Client: The target is the ADP-ribose pyrophosphatase YjhB, a NUDIX family enzyme from Actinomycetes.

Target sequence: MIRAGVVLLSEHGIAAIERVRDGRTYHVLPGGQVEDGESPAEAARREVHEELGLLVKIRAAVAVVHFGDSTQHYFVADMIGGEFGTGDGPELDSPVDSERGSYRAVWLPVTDLAACDLRPRPIATALQTAPDPWWLLEGWMETPVVLEESG

Starting minibinder sequence: MLANYKKIEVKSEEELYKVLVELLGGKEEEAERVLKGVLKRKEKGPFMSLNRVIGEELGLTQEEALELAKNNPAVLRFNPEKPFEAILYIPI

In silico complex, binder last:
Amino acid sequence: MIRAGVVLLSEHGIAAIERVRDGRTYHVLPGGQVEDGESPAEAARREVHEELGLLVKIRAAVAVVHFGDSTQHYFVADMIGGEFGTGDGPELDSPVDSERGSYRAVWLPVTDLAACDLRPRPIATALQTAPDPWWLLEGWMETPVVLEESG
Amino acid sequence: MLANYKKIEVKSEEELYKVLVELLGGKEEEAERVLKGVLKRKEKGPFMSLNRVIGEELGLTQEEALELAKNNPAVLRFNPEKPFEAILYIPI
């Protein structure tokens, strides 16, 4: 299974999707499954619009995360339009606060990533522990990293 | 928790230079070297760590470069819709 998403860092922190399911709160980087006829970069751009309401231009691959049979491609991007929090993807058509979970776009301060259980954890750990997360991501643009997520 | 920095729009190289001089404690020669480093890099990506440019252009470690920025990250983004306009996020 191929998934794609973005690491979108701003003055407000990292863009994430808050999931609340069965009283448990965790966060994921925006993204989703790569569809037929779509590159991972195209999927990342589409998912950012669907989940966050933002229009982006994908600029560079920064990481590949392996998790079981899943391969996840992560990119950095320019925010070129849209309005954060106005996503309209399929998950937003479901009842909010259902026992099956809820979904909302948030910004997470980089100091809070572990406390918010941001997934993938290897990316969250790297960003939170870096002295300069912008410097970290810039290095990954030059030499994308391959990371393993173990459950 | 909220990010602890401010946003400054810079509309010219001269405005960026002045901000760099202030950031570097009045060190004009260093600010000029860093400015040249910024201009050399401005088309490479969606952002650049200003601390990284400082470190690379002045021969400093990451820790030394961050100390010049008062131990807070600083980042520069260029506005893709304008010939020269940038947003600088400066630690508070």
């Amino acid at each position: 299974m191929i998934r794609a998403g973005v690491v979108l860092l701003s003055e407000h922190g990292i863009a994430a999707i808050e999931r609340v399911r069965d009283g448990r709160t965790y966060h994921v980087l925006p993204g989703g499954q790569v569809e037929d006829g779509e590159s991972p970069a195209e999927a990342a751009r589409r998912e950012v619009h669907e989940e966050l309401g933002l229009l982006v231009k994908i600029r560079a691959a920064v990481a590949v995360v392996h998790f079981g049979d899943s391969t996840q491609h992560y990119f950095v991007a320019d925010m070129i339009g849209g309005e954060f929090g106005t996503g309209d993807g399929p998950e937003l058509d479901s009842p909010v606060d259902s026992e099956r979970g809820s979904y909302r776009a948030v910004w997470l301060p980089v100091t809070d990533l572990a406390a918010c259980d941001l997934r993938p954890r290897p990316i969250a750990t790297a960003l939170q522990t870096a002295p300069d997360p912008w410097w970290l991501l810039e290095g990954w643009m030059e030499t994308p990293v391959v990371l393993e997520e173990s459950g | 928790m909220l990010a602890n920095y401010k946003k400054i729009e810079v509309k010219s190289e001269e405005e960026l230079y002045k901000v760099l001089v202030e950031l570097l404690g009045g060190k004009e020669e260093e600010a000029e070297r860093v400015l040249k480093g910024v201009l050399k890099r401005k088309e490479k990506g969606p952002f650049m760590s200003l601390n990284r440019v400082i470190g690379e252009e002045l021969g400093l470690t990451q820790e030394e470069a961050l100390e010049l920025a008062k131990n807070n990250p600083a980042v520069l983004r260029f506005n893709p819709e304008k010939p020269f306009e940038a947003i600088l996020y400066i630690p508070i």

Consultant: All structures and binding outcomes here are predicted from models of the complex, not measured.

Client: What does Y89K do to the binder?

Consultant: Predicted affinity decreases sharply. Y89, on the binder's third strand, lies against target E11 and hydrogen-bonds to it. Lysine could in principle pair with that glutamate, but the variant has no reliable placement on the target, suggesting that charge cannot replace the ring and its hydroxyl.

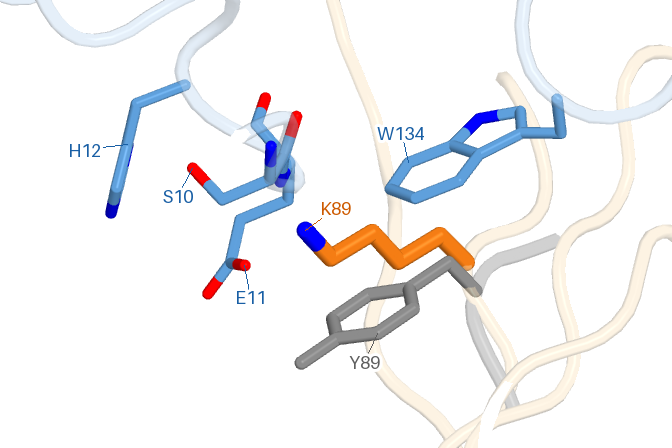
Y89K overlaid on the parent's pose near target E11, with the old side chain gray, the new one orange and target residues blue. The close-ups each come from a single predicted structure, whose polar contacts are dashed; a bond that most other predictions lack is treated as absent in the text.

Client: And F47R, in a binder loop?

Consultant: It causes a large decrease in predicted affinity. F47 nestles against target W134, L137, E138 and M141. Arginine still touches W134 and forms a salt bridge with target D78, but the other contacts go and the binder moves. This largely hydrophobic patch probably suits a ring better than a charge.

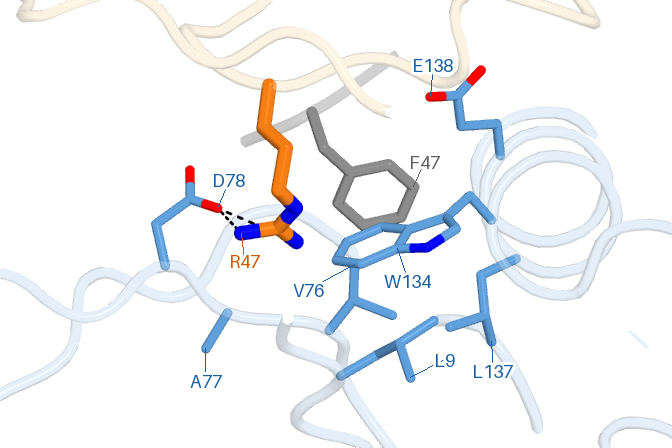
F47R with target D78, W134, L137 and E138.

Client: What about R52V, in the binder's third helix?

Consultant: Predicted affinity falls steeply. R52 runs along target W135 and E138 and forms a salt bridge with E142. Valine has neither the reach nor the charge, which may be why no dependable binding arrangement emerges.

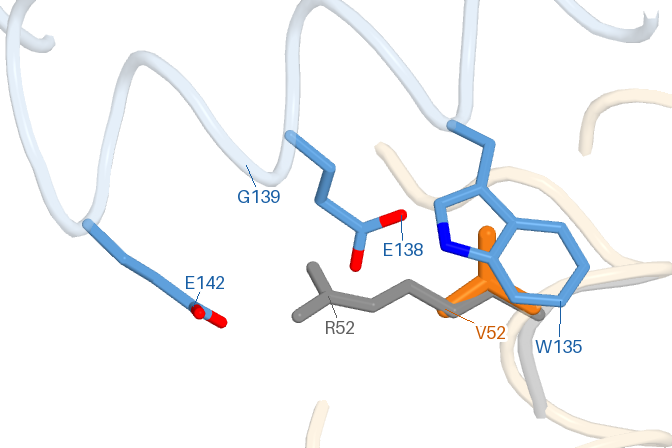
R52V overlaid on the parent's pose beside target W135, E138 and E142.

Client: How does Y5Q fare?

Consultant: Predicted affinity is much lower. Y5, on the binder's first strand, rests against target E11, whereas glutamine only grazes it. Losing the ring's broad surface may matter, though this small contact change hardly explains so large an effect.

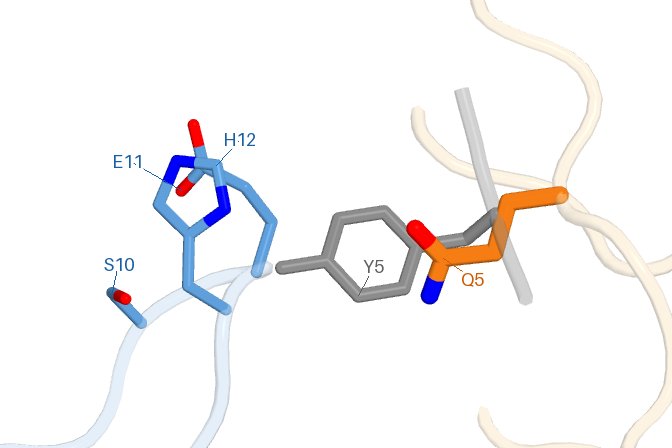
Y5Q near target S10, E11 and H12.

Client: What happens with P46S and N51T together?

Consultant: Predicted affinity increases greatly, and this variant becomes the parent sequence. In the binder's loop, P46 touches target R59, V76, A77, D78 and M141; serine keeps the R59 contact and hydrogen-bonds to D78. In the third helix, threonine gives up N51's hydrogen bond to target D132 but stays against W135.

The binder also resettles: its M1 reaches target H12 and its E43 forms a salt bridge with target R59, while its Y5 leaves target E11. A small hydroxyl plausibly suits the charged R59 and D78 pair, but neither mutation can be credited alone.

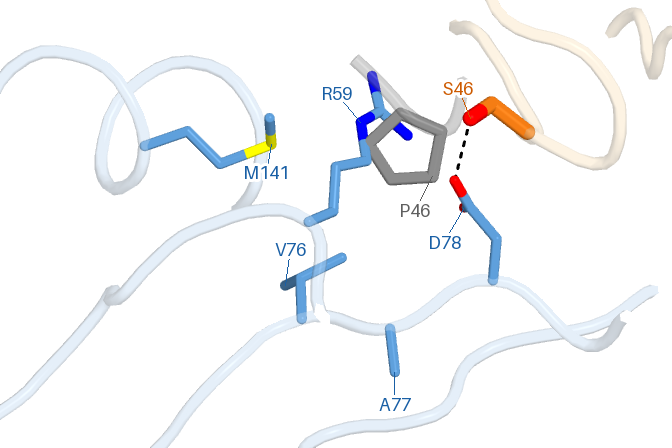
P46S with target R59, V76, A77, D78 and M141.

Client: What does R77W do to this new parent sequence?

Consultant: A large drop in predicted affinity follows. R77, on the binder's second strand, now hydrogen-bonds to the backbone of target M79. Tryptophan lies against target S10 instead, and binder M1 loses target H12. A long, flexible donor seems to fit here better than a bulky ring.

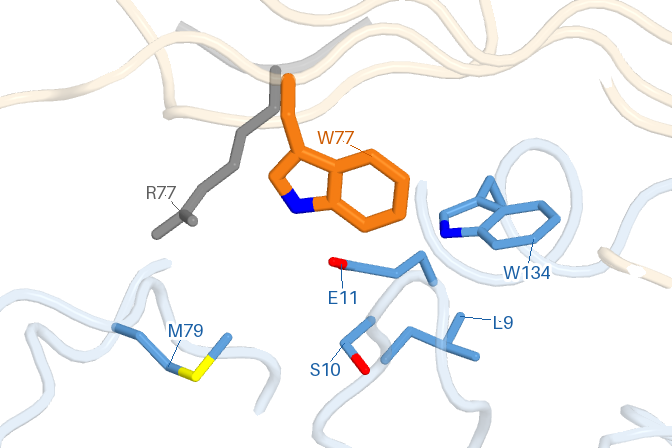
R77W near target S10, M79 and W134.

Client: And E43S with A65G?

Consultant: Predicted affinity decreases. Serine in the binder's loop loses E43's salt bridge with target R59, although it also removes a like charge near D78. Glycine in the fourth helix keeps little of A65's contact with target W135 and may loosen that helix. Either mutation could be responsible.

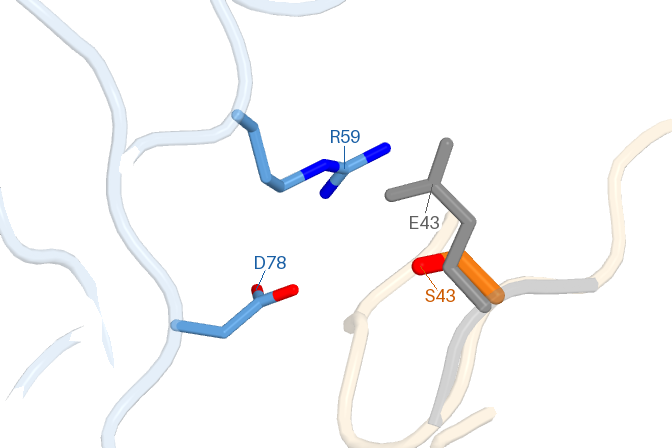
E43S beside target R59 and D78.

Client: How about Q62F, also in the fourth helix?

Consultant: Predicted affinity decreases substantially. Q62 sits against target P131 and W135, and phenylalanine touches both plus D132. However, the binder shifts, separating its M1 from target H12 and its E43 from target R59. The ring may gain local contact at the expense of the overall fit.

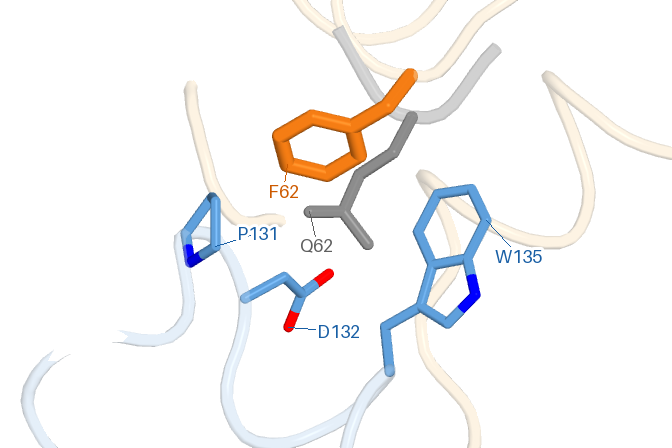
Q62F with target P131, D132 and W135.

Client: What comes of E43K with R52K?

Consultant: Predicted affinity goes down. Lysine at binder position 43 loses the salt bridge with target R59 and finds no lasting partner. R52 pairs with target E138 and E142 in the parent sequence; lysine stays against W135 and E138 but keeps only the E142 bridge. Arginine's broader charged group may serve both glutamates better, though the mutations' effects cannot be separated.

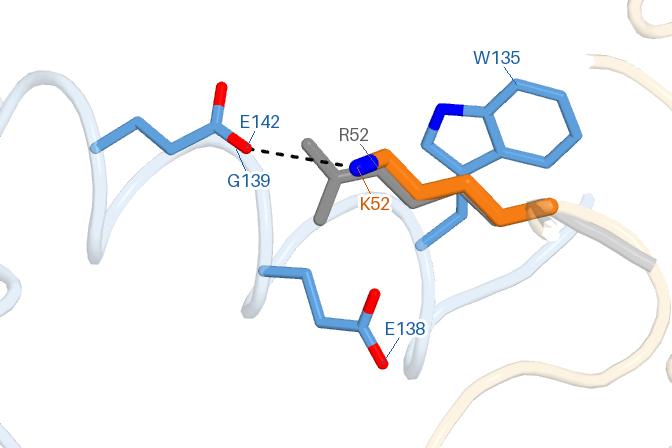
R52K with target W135, E138 and E142.

Client: And the loop mutations M48Q and P73L together?

Consultant: There is a steep decrease in predicted affinity. Binder M48 only brushes target E138, while P73 rests against target D132. The variant has no trustworthy docked position, so its new contacts are unknown. Altered loop shapes are a possible cause, but this pair cannot show which mutation matters.

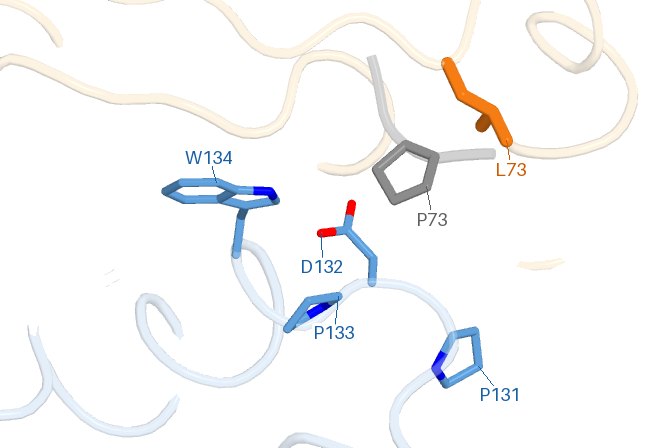
P73L overlaid on the parent's pose near target D132 and W134.

Client: What does P80R do?

Consultant: Predicted affinity increases, so this variant is the new parent sequence. The binder's loop residue P80 has no consistent target contact. Arginine reaches target I80, lying against it and hydrogen-bonding to its backbone, and binder M1 gains a backbone hydrogen bond with target E11. A long donor side chain appears to extend the interface to the target's strand.

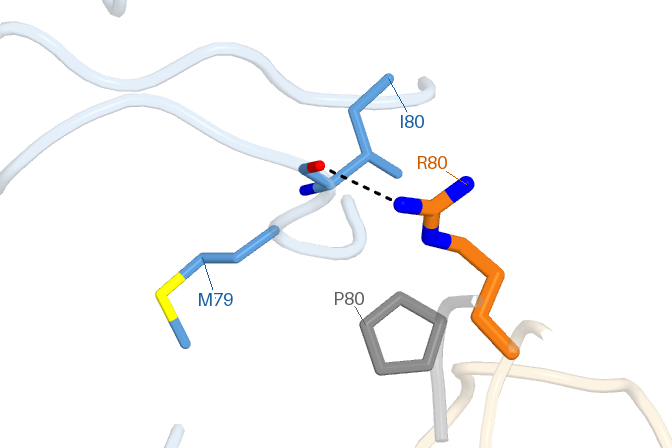
P80R beside target M79 and I80.

Client: What about P73L alone on that parent sequence?

Consultant: Predicted affinity drops markedly. Binder P73 now touches target D132 and W134, and leucine keeps only D132. Binder M1 also loses target E11, H12 and G13. Proline's rigid ring probably holds the loop in shape, and its loss could also account for the result with M48Q.

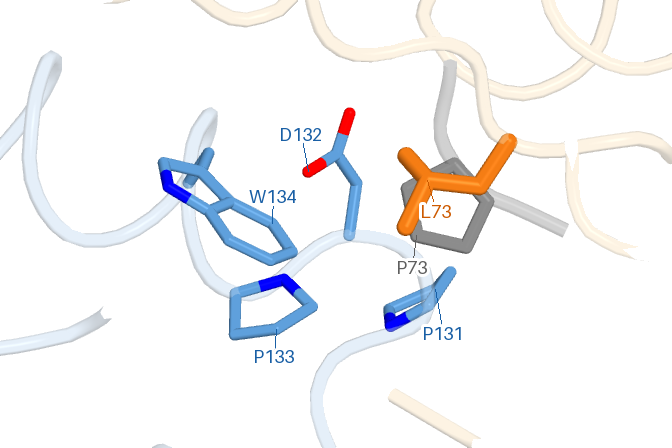
P73L with target P131, D132, P133 and W134.

Client: How do S46A and V75F fare together?

Consultant: They bring a large decrease in predicted affinity. Binder S46 now hydrogen-bonds to target R59 and D78, which alanine's side chain cannot do. On the second strand, phenylalanine touches target W134 as V75 does, but binder M1 loses its contacts with target E11 through G13. The missing hydroxyl, the added bulk or both may be responsible.

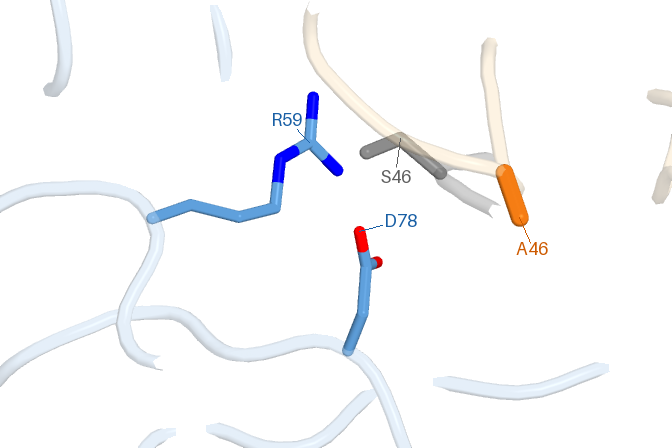
S46A near target R59 and D78.

Client: And S46L by itself?

Consultant: Predicted affinity is far lower. Leucine touches target D78 and hydrogen-bonds to it through the binder backbone, but loses serine's bond to R59. Binder E43 loses its salt bridge, and M1 and L2 lose their backbone bonds to target E11. Taken with the proline and alanine variants, this suggests that position 46 favors a small polar side chain.

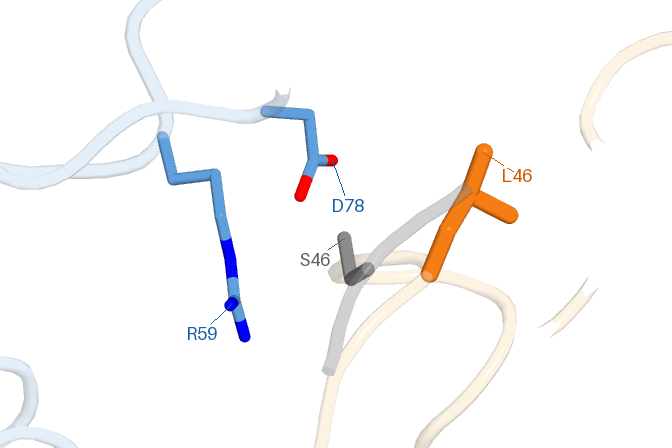
S46L beside target R59 and D78.

Client: What happens with F47A and L66M?

Consultant: Predicted affinity decreases strongly. Binder F47 now lies against target S10 and W134. Alanine keeps the W134 contact and a backbone hydrogen bond to target R59, but loses S10. Methionine in the fourth helix touches target P131 just as L66 does, while binder M1 loses target E11 through G13. The missing ring is a plausible cause, but it is not isolated here.

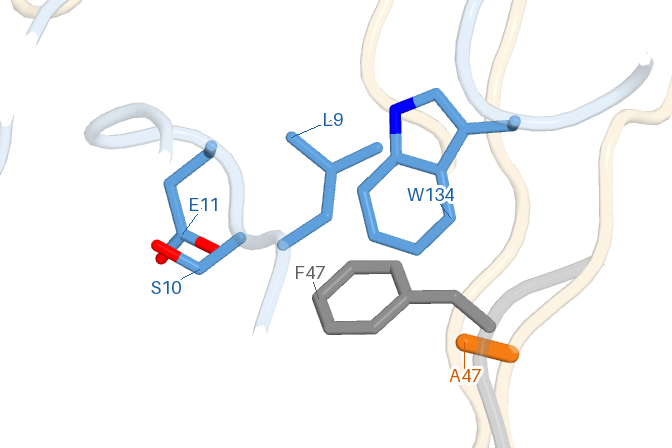
F47A with target L9, S10, E11 and W134.

Client: What about L2N, at the binder's N-terminus?

Consultant: Predicted affinity falls a long way. L2 lies against target E11 and W134, with a backbone hydrogen bond to E11. Asparagine moves to target P109, V110 and T111, hydrogen-bonding to T111 and the V110 backbone, and binder M1 loses several contacts. Leucine's hydrophobic side chain likely anchors the terminus in a way these polar bonds cannot.

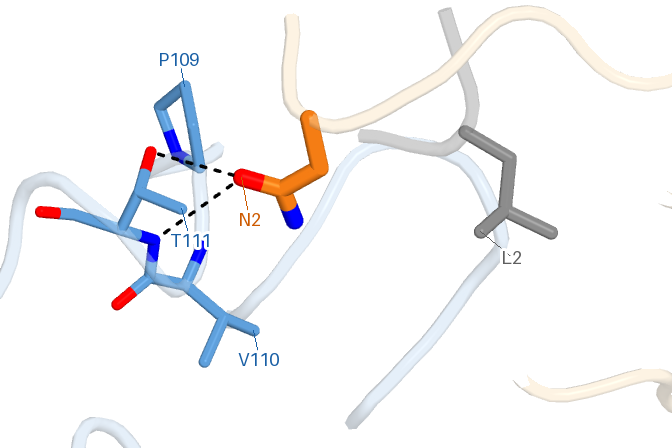
L2N near target P109, V110 and T111, with the old binder overlaid on the new pose.

Client: And G45E with F47A?

Consultant: Predicted affinity decreases sharply, and the binder docks differently. Its loop residue G45 only skims target D78, whereas glutamate lies against target L147 and E148, hydrogen-bonding to the E148 backbone. Alanine touches target V145 in place of F47's S10 and W134. Losing the ring, losing glycine's flexibility or bringing an acid near D78 could each disfavor the earlier site.

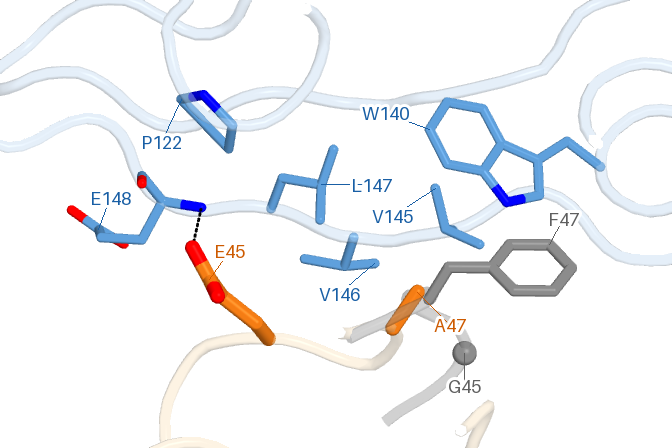
G45E and F47A near target V145, L147 and E148, with the old binder overlaid on the new pose.

Client: Which design comes out best overall?

Consultant: The one carrying P46S, N51T and P80R. Its predicted affinity is far above that of the starting design, and its interface is modeled with confidence.

Final sequence: MLANYKKIEVKSEEELYKVLVELLGGKEEEAERVLKGVLKRKEKGSFMSLTRVIGEELGLTQEEALELAKNNPAVLRFNREKPFEAILYIPI

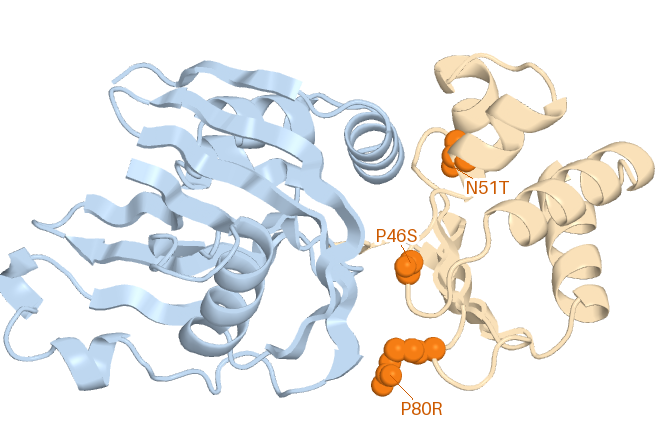
The final complex, with the target pale blue, the binder pale orange and side chains that differ from the start as orange spheres.

Client: What does this target want from a binder?

Consultant: The predictions favor close, mostly nonpolar cover around target W134 and W135. Binder M1, L2, F47, P73 and V75 meet W134, with leucine preferred at 2, an aromatic ring at 47 and proline at 73. Binder T51, R52 and Q62 lie against W135, and S49 touches both tryptophans while hydrogen-bonding to target D132 and E138.

Around that center, they favor specific polar partners: arginine at binder position 52 for target E138 and E142, serine at 46 for target R59 and D78, and probably glutamate at 43 for R59. Arginines at 77 and 80 reach the backbone of target M79 and I80. Near target E11, the binder's N-terminal backbone forms hydrogen bonds, and the tyrosines at 5 and 89 appear worth keeping, judging from the starting design.

The predictions disfavor bulky rings at 62 and 77, leucine at 46 or 73, a positive charge at 47 or 89, and valine at 52. Many variants with lower predicted affinity also loosen M1's hold on the target loop around H12, so a new local contact is worth judging by whether the rest of the interface survives.